Shaping a nanobody against a PRC-barrel protein

How can a binder cover exposed hydrophobic side chains while satisfying the polar groups around them? This site on a PRC-barrel domain-containing protein from Cyanophyceae poses that problem, with aromatic and aliphatic residues lying among amides and charges across its strands and loops.

Target sequence: MNRFTSNQIVSLSCQNSQLYGEVIQVIESRSSLWVRPLWLIVADNFETIDVREGSDLILPMDLFKPALDTEVLPLFSQVIKDSYINHISYPLQDFVQKICQNYPEYFQKNL

Starting nanobody sequence: EVQVVESGGGLVQPGGSLRLSCAASGFPSSSLILLIGWYRQAPGNQHERVAIIWRDGITNYPDSVKGRFTISRDNAKNTGYLQMNSLKSEDTAVYYCATIILFSLPDPGNYWGQGTQVTVSS

Predicted complex (target, then binder):
């Protein structure tokens, strides 16, 4: 059941870390979300990493949960802004690699 | 203005129990606590994660405390709890509550309490 909409804040959990991002678009044909990253919380060392300059992600939608109640935090969509600087974010890349390793079933590519 | 305050520490005999509380305040009621964690540090050692609980209820524990410690949270009270059972001398440490609080995007803030001493001794 697709319960996601554009501008919704979502989270993805892996190995004591949670990635928060904004849904840019639901890609129904591939059961995926286009997500613009916001921050990565790494609980093991109690770090919050700003990943807004990282590349957008397209990942299977079943990996995500609704993260925040948009009624209590109505400003979330206003803080997502494209930067002219699209840096490689190594913490974000490491997190995505862990997702692929821990949830291989979600990345089945047979069409 | 954000305050994170631990309570419930003290002296206990091996095999005993303690319940720590972590109360967070000094932020707008619309704020969300994304993570509550307990970390401990014994003299001469680095800090060690003891328990974490995310806003969605996901928890994690290291093997050293798994099965003996239980973290929980009450989102309505902005409070976290650590139930510590079957305490051992190696659990002696200062226990710190740590929180990640979202006030408004884009700035989650990371906040630590000042610590509460837990001593397990005969």
């Amino acid at each position: 059941m697709n319960r996601f909409t554009s501008n919704q804040i979502v989270s993805l959990s892996c190995q004591n870390s949670q990635l928060y991002g904004e849904v840019i678009q639901v890609i129904e044909s591939r059961s995926s979300l286009w997500v613009r990253p916001l921050w990565l919380i790494v609980a093991d060392n109690f770090e919050t990493i700003d990943v807004r300059e990282g590349s957008d992600l397209i990942l299977p939608m079943d990996l995500f949960k609704p993260a925040l109640d948009t009624e209590v935090l109505p400003l979330f969509s206003q803080v997502i802004k494209d930067s002219y600087i699209n840096h490689i974010s190594y913490p974000l890349q490491d997190f995505v690699q862990k997702i692929c390793q821990n949830y291989p079933e979600y990345f089945q590519k047979n069409l | 203005e954000v305050q994170v305050v631990e309570s419930g520490g003290g002296l206990v005999q091996p095999g005993g129990s303690l319940r720590l509380s972590c109360a967070a305040s000094g932020f707008p009621s619309s704020s969300l606590i994304l993570l509550i964690g307990w970390y401990r540090q014994a003299p001469g050692n680095q800090h060690e994660r003891v328990a974490i609980i995310w806003r969605d209820g996901i928890t994690n524990y290291p093997d050293s405390v798994k099965g003996r410690f239980t973290i929980s949270r009450d989102n309505a009270k902005n409070t976290g709890y650590l139930q510590m059972n079957s305490l051992k001398s190696e659990d002696t440490a200062v226990y710190y509550c740590a929180t990640i609080i979202l006030f408004s995007l884009p700035d989650p803030g990371n906040y630590w309490g000042q610590g509460t001493q837990v001593t397990v001794s005969s």

All structures and binding changes here are computed predictions, with no confirming measurement. Numbering is sequential along each chain rather than by an antibody scheme, and residues belong to the nanobody unless assigned to the target. Each candidate is made from the baseline, the best design so far, and compared with it.

1. What follows from Ser30→Tyr + Asp56→Val? Prediction: binding is greatly reduced. In the baseline, CDR2's Asp56 hydrogen-bonds to target Gln18 and forms a salt bridge with target Lys65, while CDR1's Ser30 only grazes the surface. Valine can make neither polar bond, a plausible cost, but the candidate has no reliable pose to inspect.

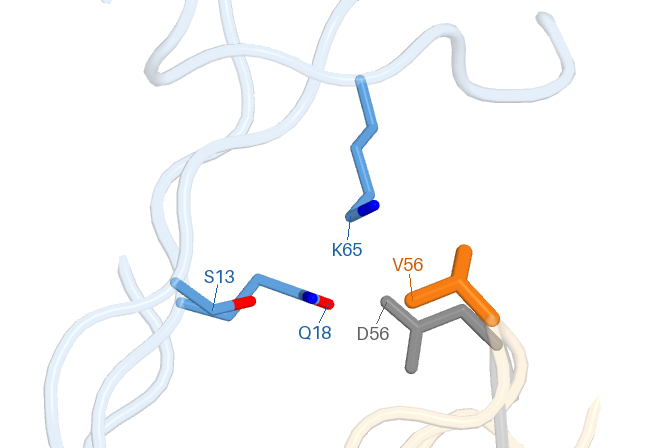
Asp56→Val near target Gln18 and Lys65, with the old side chain gray, the new one orange and target residues blue. Here and below, any dashes link polar atoms that lie close in one sampled model; the discussion ignores those that don't recur across predictions.

2. How does CDR3 take Ala98→Leu + Leu102→Phe + Pro108→Ile + Asn110→Arg? Prediction: binding is sharply reduced, and the pose becomes uncertain. Ala98 normally sits against target Phe46, and Leu102 and Pro108 against target Trp39. Asn110 hydrogen-bonds to the target's Phe46 backbone and Thr48. Added bulk or lost hydrogen bonds could be responsible.

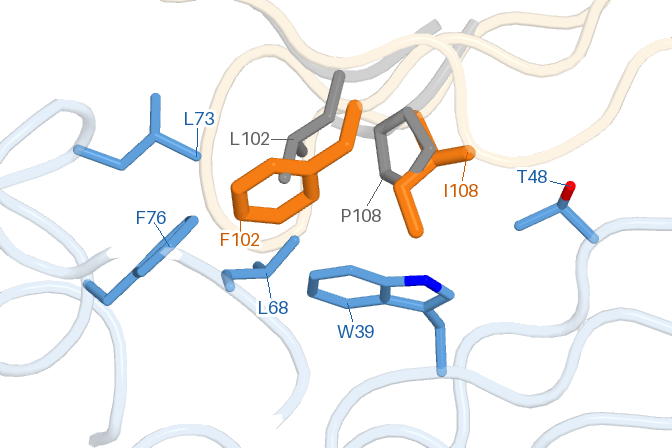
Leu102→Phe + Pro108→Ile overlaid on the baseline pose, near target Trp39, Thr48 and Leu68.

3. What does Trp54→Thr do? Prediction: binding is greatly reduced. This CDR2 tryptophan covers target Ser17, Gln18, Ile41 and Ala43. Threonine is probably too small to span that surface, though the model cannot place this candidate with confidence.

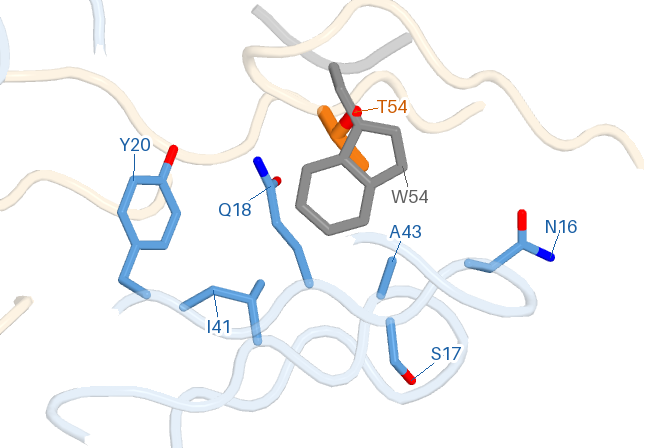
Trp54→Thr beside target Ser17, Gln18, Ile41 and Ala43.

4. What about Ile58→Asn + Ala98→Trp + Thr99→Asn + Pro108→Tyr? Prediction: strongly reduced binding, without a dependable pose. Ile58 and Thr99 make only marginal contact, whereas Ala98 meets target Phe46 and Pro108 meets target Trp39 and Thr48. Large rings may crowd those positions, but no substitution is isolated.

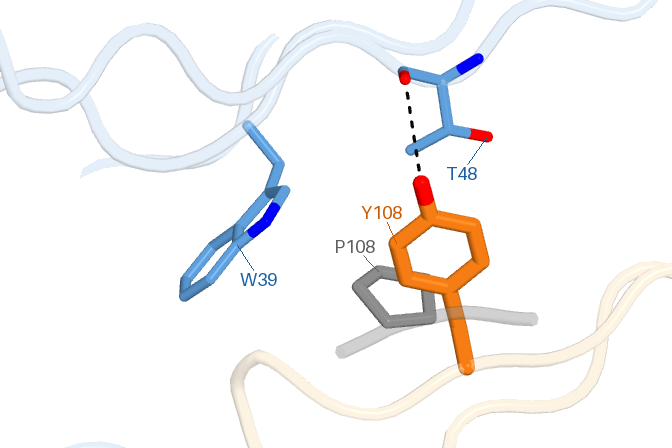
Pro108→Tyr beside target Trp39 and Thr48.

5. How does Leu32→Asp + Asp56→Gly + Asn60→Asp + Tyr111→Phe fare? Prediction: binding is greatly reduced, and no clear complex emerges. A charge replaces the leucine resting on target Leu68, Asp56's polar side chain disappears, and another charge replaces the amide bonded to target Asn16. Any of these could hurt. Tyr111 only skims target Phe46.

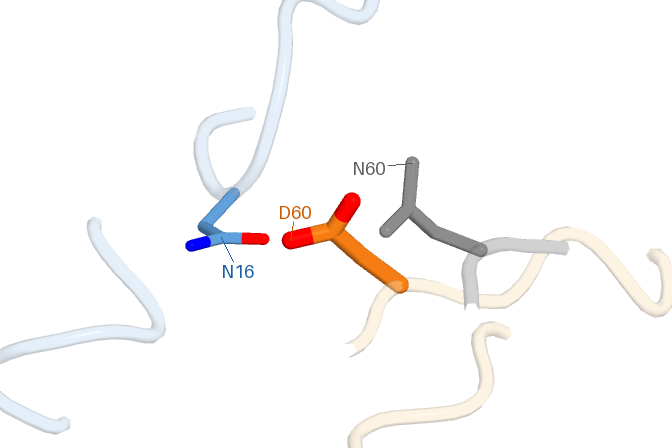
Asn60→Asp beside target Asn16.

6. What comes of Trp54→Phe + Phe103→Leu + Leu105→Ile + Pro108→Ile? Prediction: binding is improved, and this becomes the baseline. Phe54 covers much the same patch as tryptophan, Ile108 retains contact with target Trp39 and Thr48, and position 103 stays peripheral. Position 105 shifts from target Phe76 to target Ile9, Trp39 and Leu75, while Leu102 also leaves that phenylalanine. The new hydrophobic packing may help, but the credit belongs to the group.

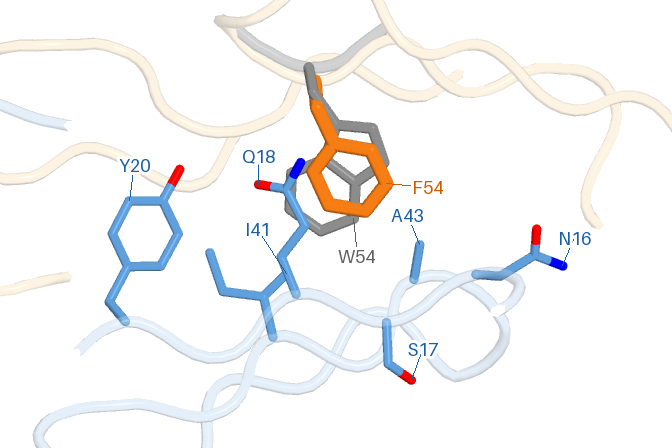
Trp54→Phe among target Asn16, Ser17, Gln18, Ile41 and Ala43.

7. What does Ile100→Val do in CDR3? Prediction: improved binding, so valine is carried forward. Both side chains contact target Ile41 and Phe46, and CDR1's Leu35 now reaches that isoleucine too. Removing a carbon may let the surfaces settle closer.

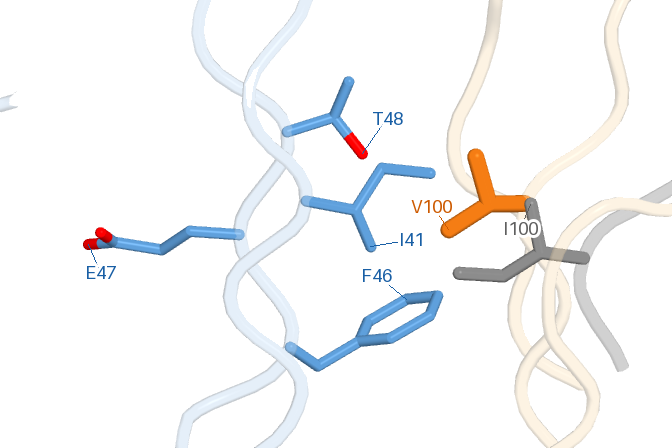
Ile100→Val beside target Ile41 and Phe46.

8. How about Ser30→Arg + Leu34→Thr + Asn60→Gln + Asp107→Glu? Prediction: binding is sharply reduced, leaving the pose unresolved. Positions 30 and 107 have little target contact in the baseline. Likelier causes are shortening Leu34, which lies against target Tyr20 and Ile41, or lengthening Asn60, which hydrogen-bonds to target Asn16.

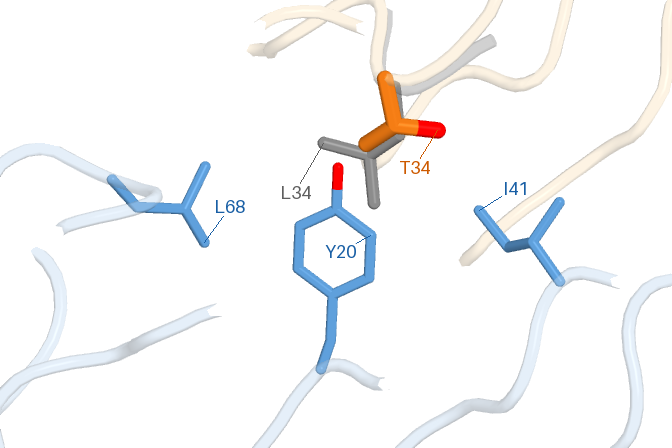
Leu34→Thr near target Tyr20, Ile41 and Leu68.

9. What follows from Pro106→Val + Asp107→Tyr? Prediction: binding is reduced. Proline rests against target Arg52 and Val79, whereas valine only brushes the arginine. Neither residue at 107 holds a steady contact. Lost packing or an altered CDR3 shape may contribute, though the substitutions cannot be separated.

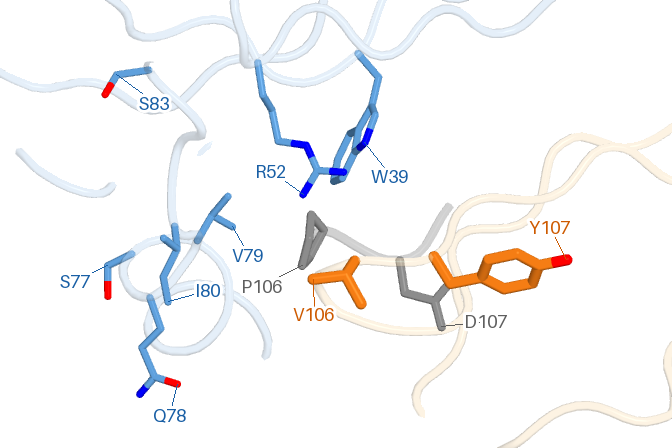
Pro106→Val + Asp107→Tyr near target Arg52 and Val79.

10. How does Leu35→Met + Leu103→Phe compare? Prediction: binding is improved, and both enter the baseline. Met35 keeps contact with target Ala43 and Phe46 but leaves target Ile41, and the restored Phe103 grazes target Leu73. Framework Tyr39 gains packing against target Ala43, while Phe54 loses target Asn16. Flexible methionine may ease the fit, but the contacts offer no clear explanation.

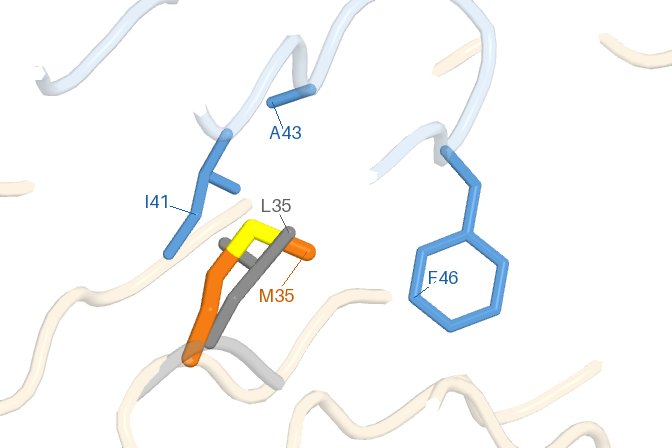
Leu35→Met beside target Ile41, Ala43 and Phe46.

11. What happens with Val100→Tyr? Prediction: greatly reduced binding, with no trustworthy pose. Valine fits against target Ile41 and Phe46, where even isoleucine does less well. A bulky phenol ring probably exceeds the available room.

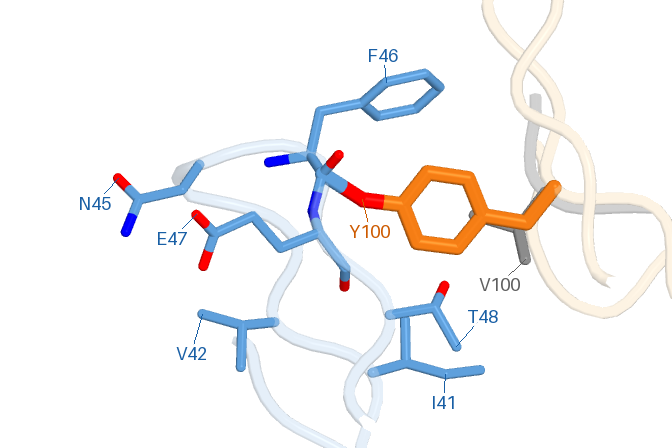
Val100→Tyr near target Ile41 and Phe46.

12. What does Asp56→Leu do alone? Prediction: binding is reduced. Leucine finds target Ala67 but gives up the hydrogen bond to target Gln18 and the salt bridge to target Lys65. Nonpolar contact apparently fails to repay that loss.

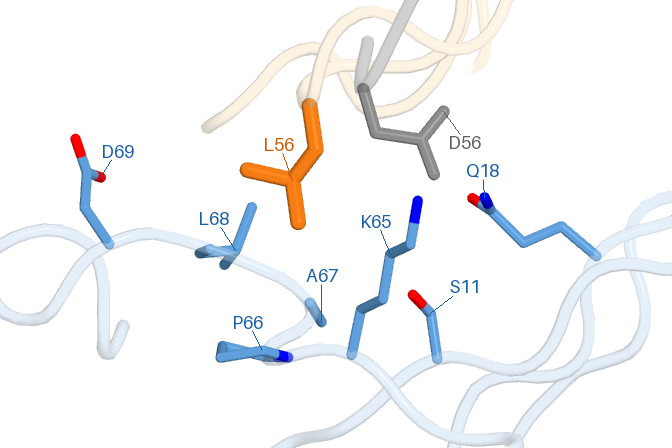
Asp56→Leu near target Gln18, Lys65 and Ala67.

13. What comes of Phe54→Asn + Asp56→Leu + Leu102→Trp + Asn110→Val? Prediction: binding is strongly reduced, and the new contacts are uncertain. The candidate removes the ring over target Gln18 and Ile41, strips the hydrogen-bonding side chains from 56 and 110, and adds bulk beside target Trp39. Leu56 is unfavorable alone, and the others probably compound its cost.

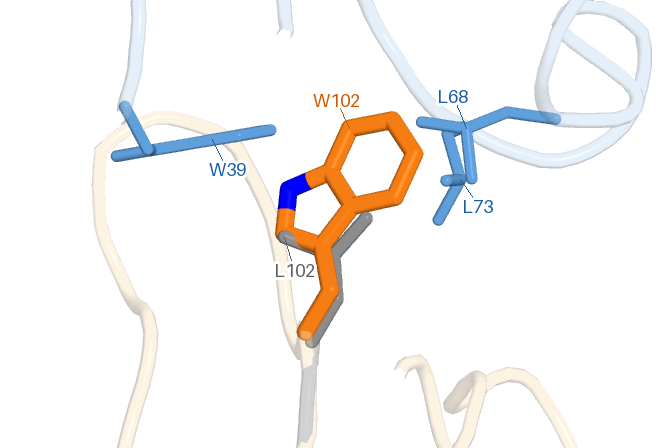
Leu102→Trp overlaid on the baseline pose, near target Trp39, Leu68 and Leu73.

14. How does Leu102→Trp + Ser104→Met fare? Prediction: reduced binding. Trp102 keeps target Trp39 and Leu68 and adds target Ile9, which Ile105 loses. Met104 gives up serine's contact with target Pro74, and packing of Tyr39 against target Ala43 and Pro106 against target Arg52 also disappears. The larger side chains may displace their neighbors.

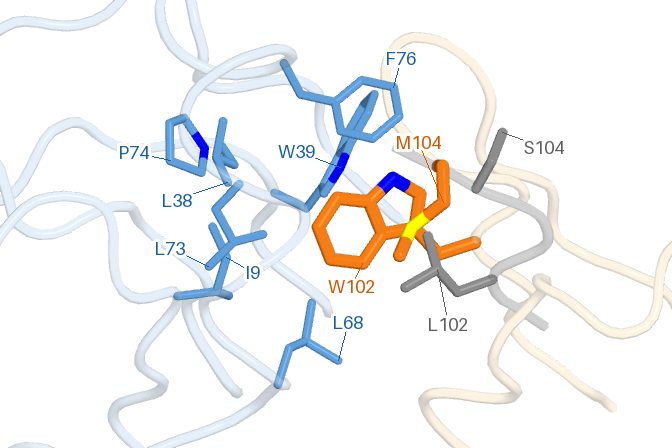
Leu102→Trp + Ser104→Met near target Ile9, Trp39, Leu68 and Pro74.

15. What about Pro106→Met? Prediction: binding is essentially unchanged, and the baseline keeps proline. Proline here lies against target Arg52 and Phe76, while methionine only skims target Trp39 and Arg52. Leu102 and Ile105 lose packing against that tryptophan, but Ile105's backbone gains a hydrogen bond to it, which may compensate.

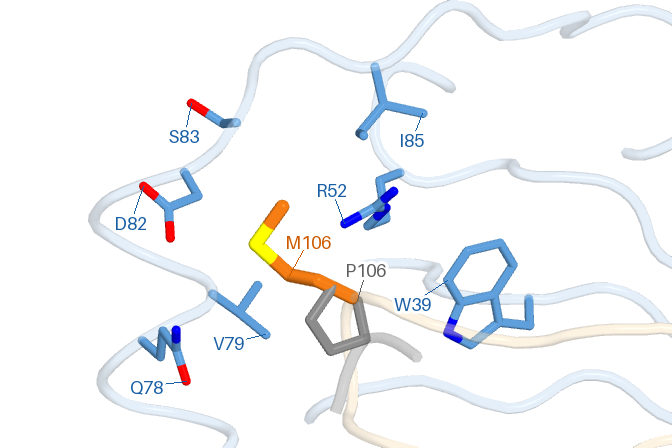
Pro106→Met near target Trp39 and Arg52.

16. What results from Pro28→Ser + Phe54→Trp + Pro106→Asp + Ile108→Leu? Prediction: binding is reduced. Trp54 adds target Ser17 and Ala43, and Asp106 forms a salt bridge with target Arg52. Leu108 keeps isoleucine's partners, and position 28 has no steady contact. Leu102 and Ile105 rearrange around target Trp39 as in the previous candidate. These contacts do not readily explain the decline.

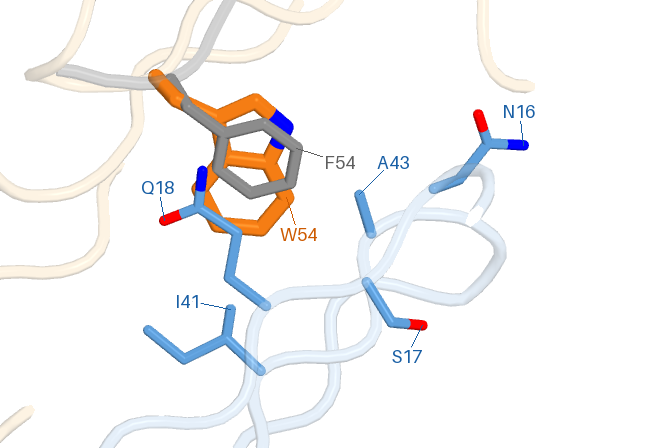
Phe54→Trp beside target Ser17, Gln18, Ile41 and Ala43.

17. How does Leu34→Tyr + Val100→Thr compare? Prediction: binding is greatly reduced, with no settled pose. Both original side chains touch target Ile41. Tyrosine may crowd that spot, while threonine, although shaped like valine, brings a hydroxyl into hydrophobic surroundings. Either could account for the drop.

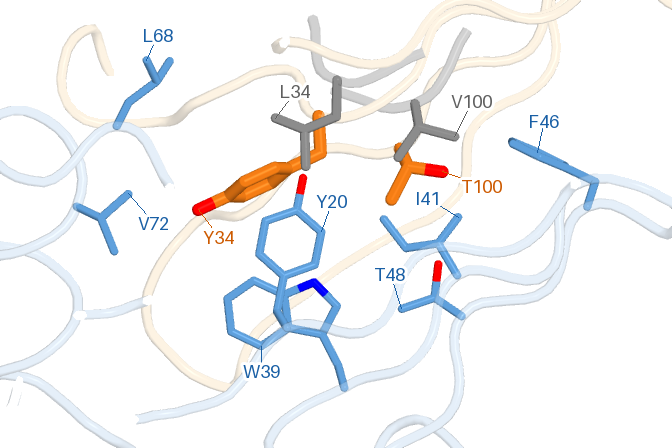
Leu34→Tyr + Val100→Thr near target Tyr20, Ile41 and Phe46.

The best design overall is candidate 10, which differs from the start by Leu35→Met + Trp54→Phe + Ile100→Val + Leu105→Ile + Pro108→Ile. Its predicted binding is greatly improved over the start, and its interface is modelled with confidence.

Final sequence: EVQVVESGGGLVQPGGSLRLSCAASGFPSSSLILMIGWYRQAPGNQHERVAIIFRDGITNYPDSVKGRFTISRDNAKNTGYLQMNSLKSEDTAVYYCATVILFSIPDIGNYWGQGTQVTVSS

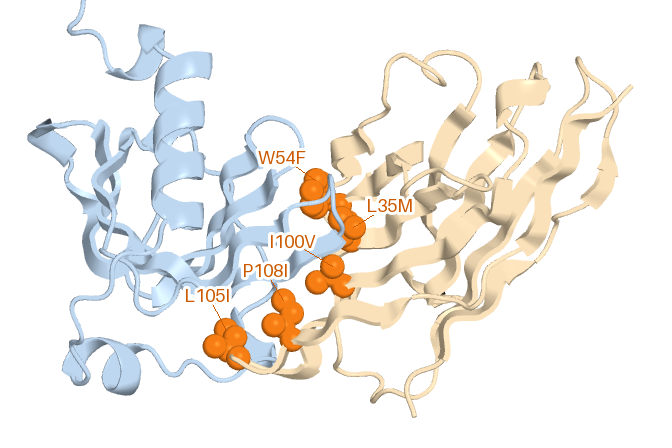
The final complex, with the target pale blue, the nanobody pale orange and side chains that differ from the start as orange spheres.

The predictions favor a closely fitted hydrophobic center. The target's Ile41 and Phe46 patch is covered by Leu34, Met35, Ala98, Val100 and framework Tyr39 and Trp112, with an aromatic ring at 54 alongside. Valine is the best residue tried at 100. Around target Trp39, the favored design uses aliphatic side chains at 102, 105 and 108, although that evidence comes from combined substitutions. Position 106 accepts proline or methionine.

Around this center, the predictions favor keeping polar partners, most clearly Asp56 for target Gln18 and Lys65. The best design also pairs Asn60 with target Asn16, Asn110 with the target's Phe46 backbone and Thr48, and the unvaried Arg49 with target Asp44. They argue against a large ring at 100, a small polar residue at 54, a hydrophobic replacement at 56 and, less certainly, extra bulk at 98 or 102.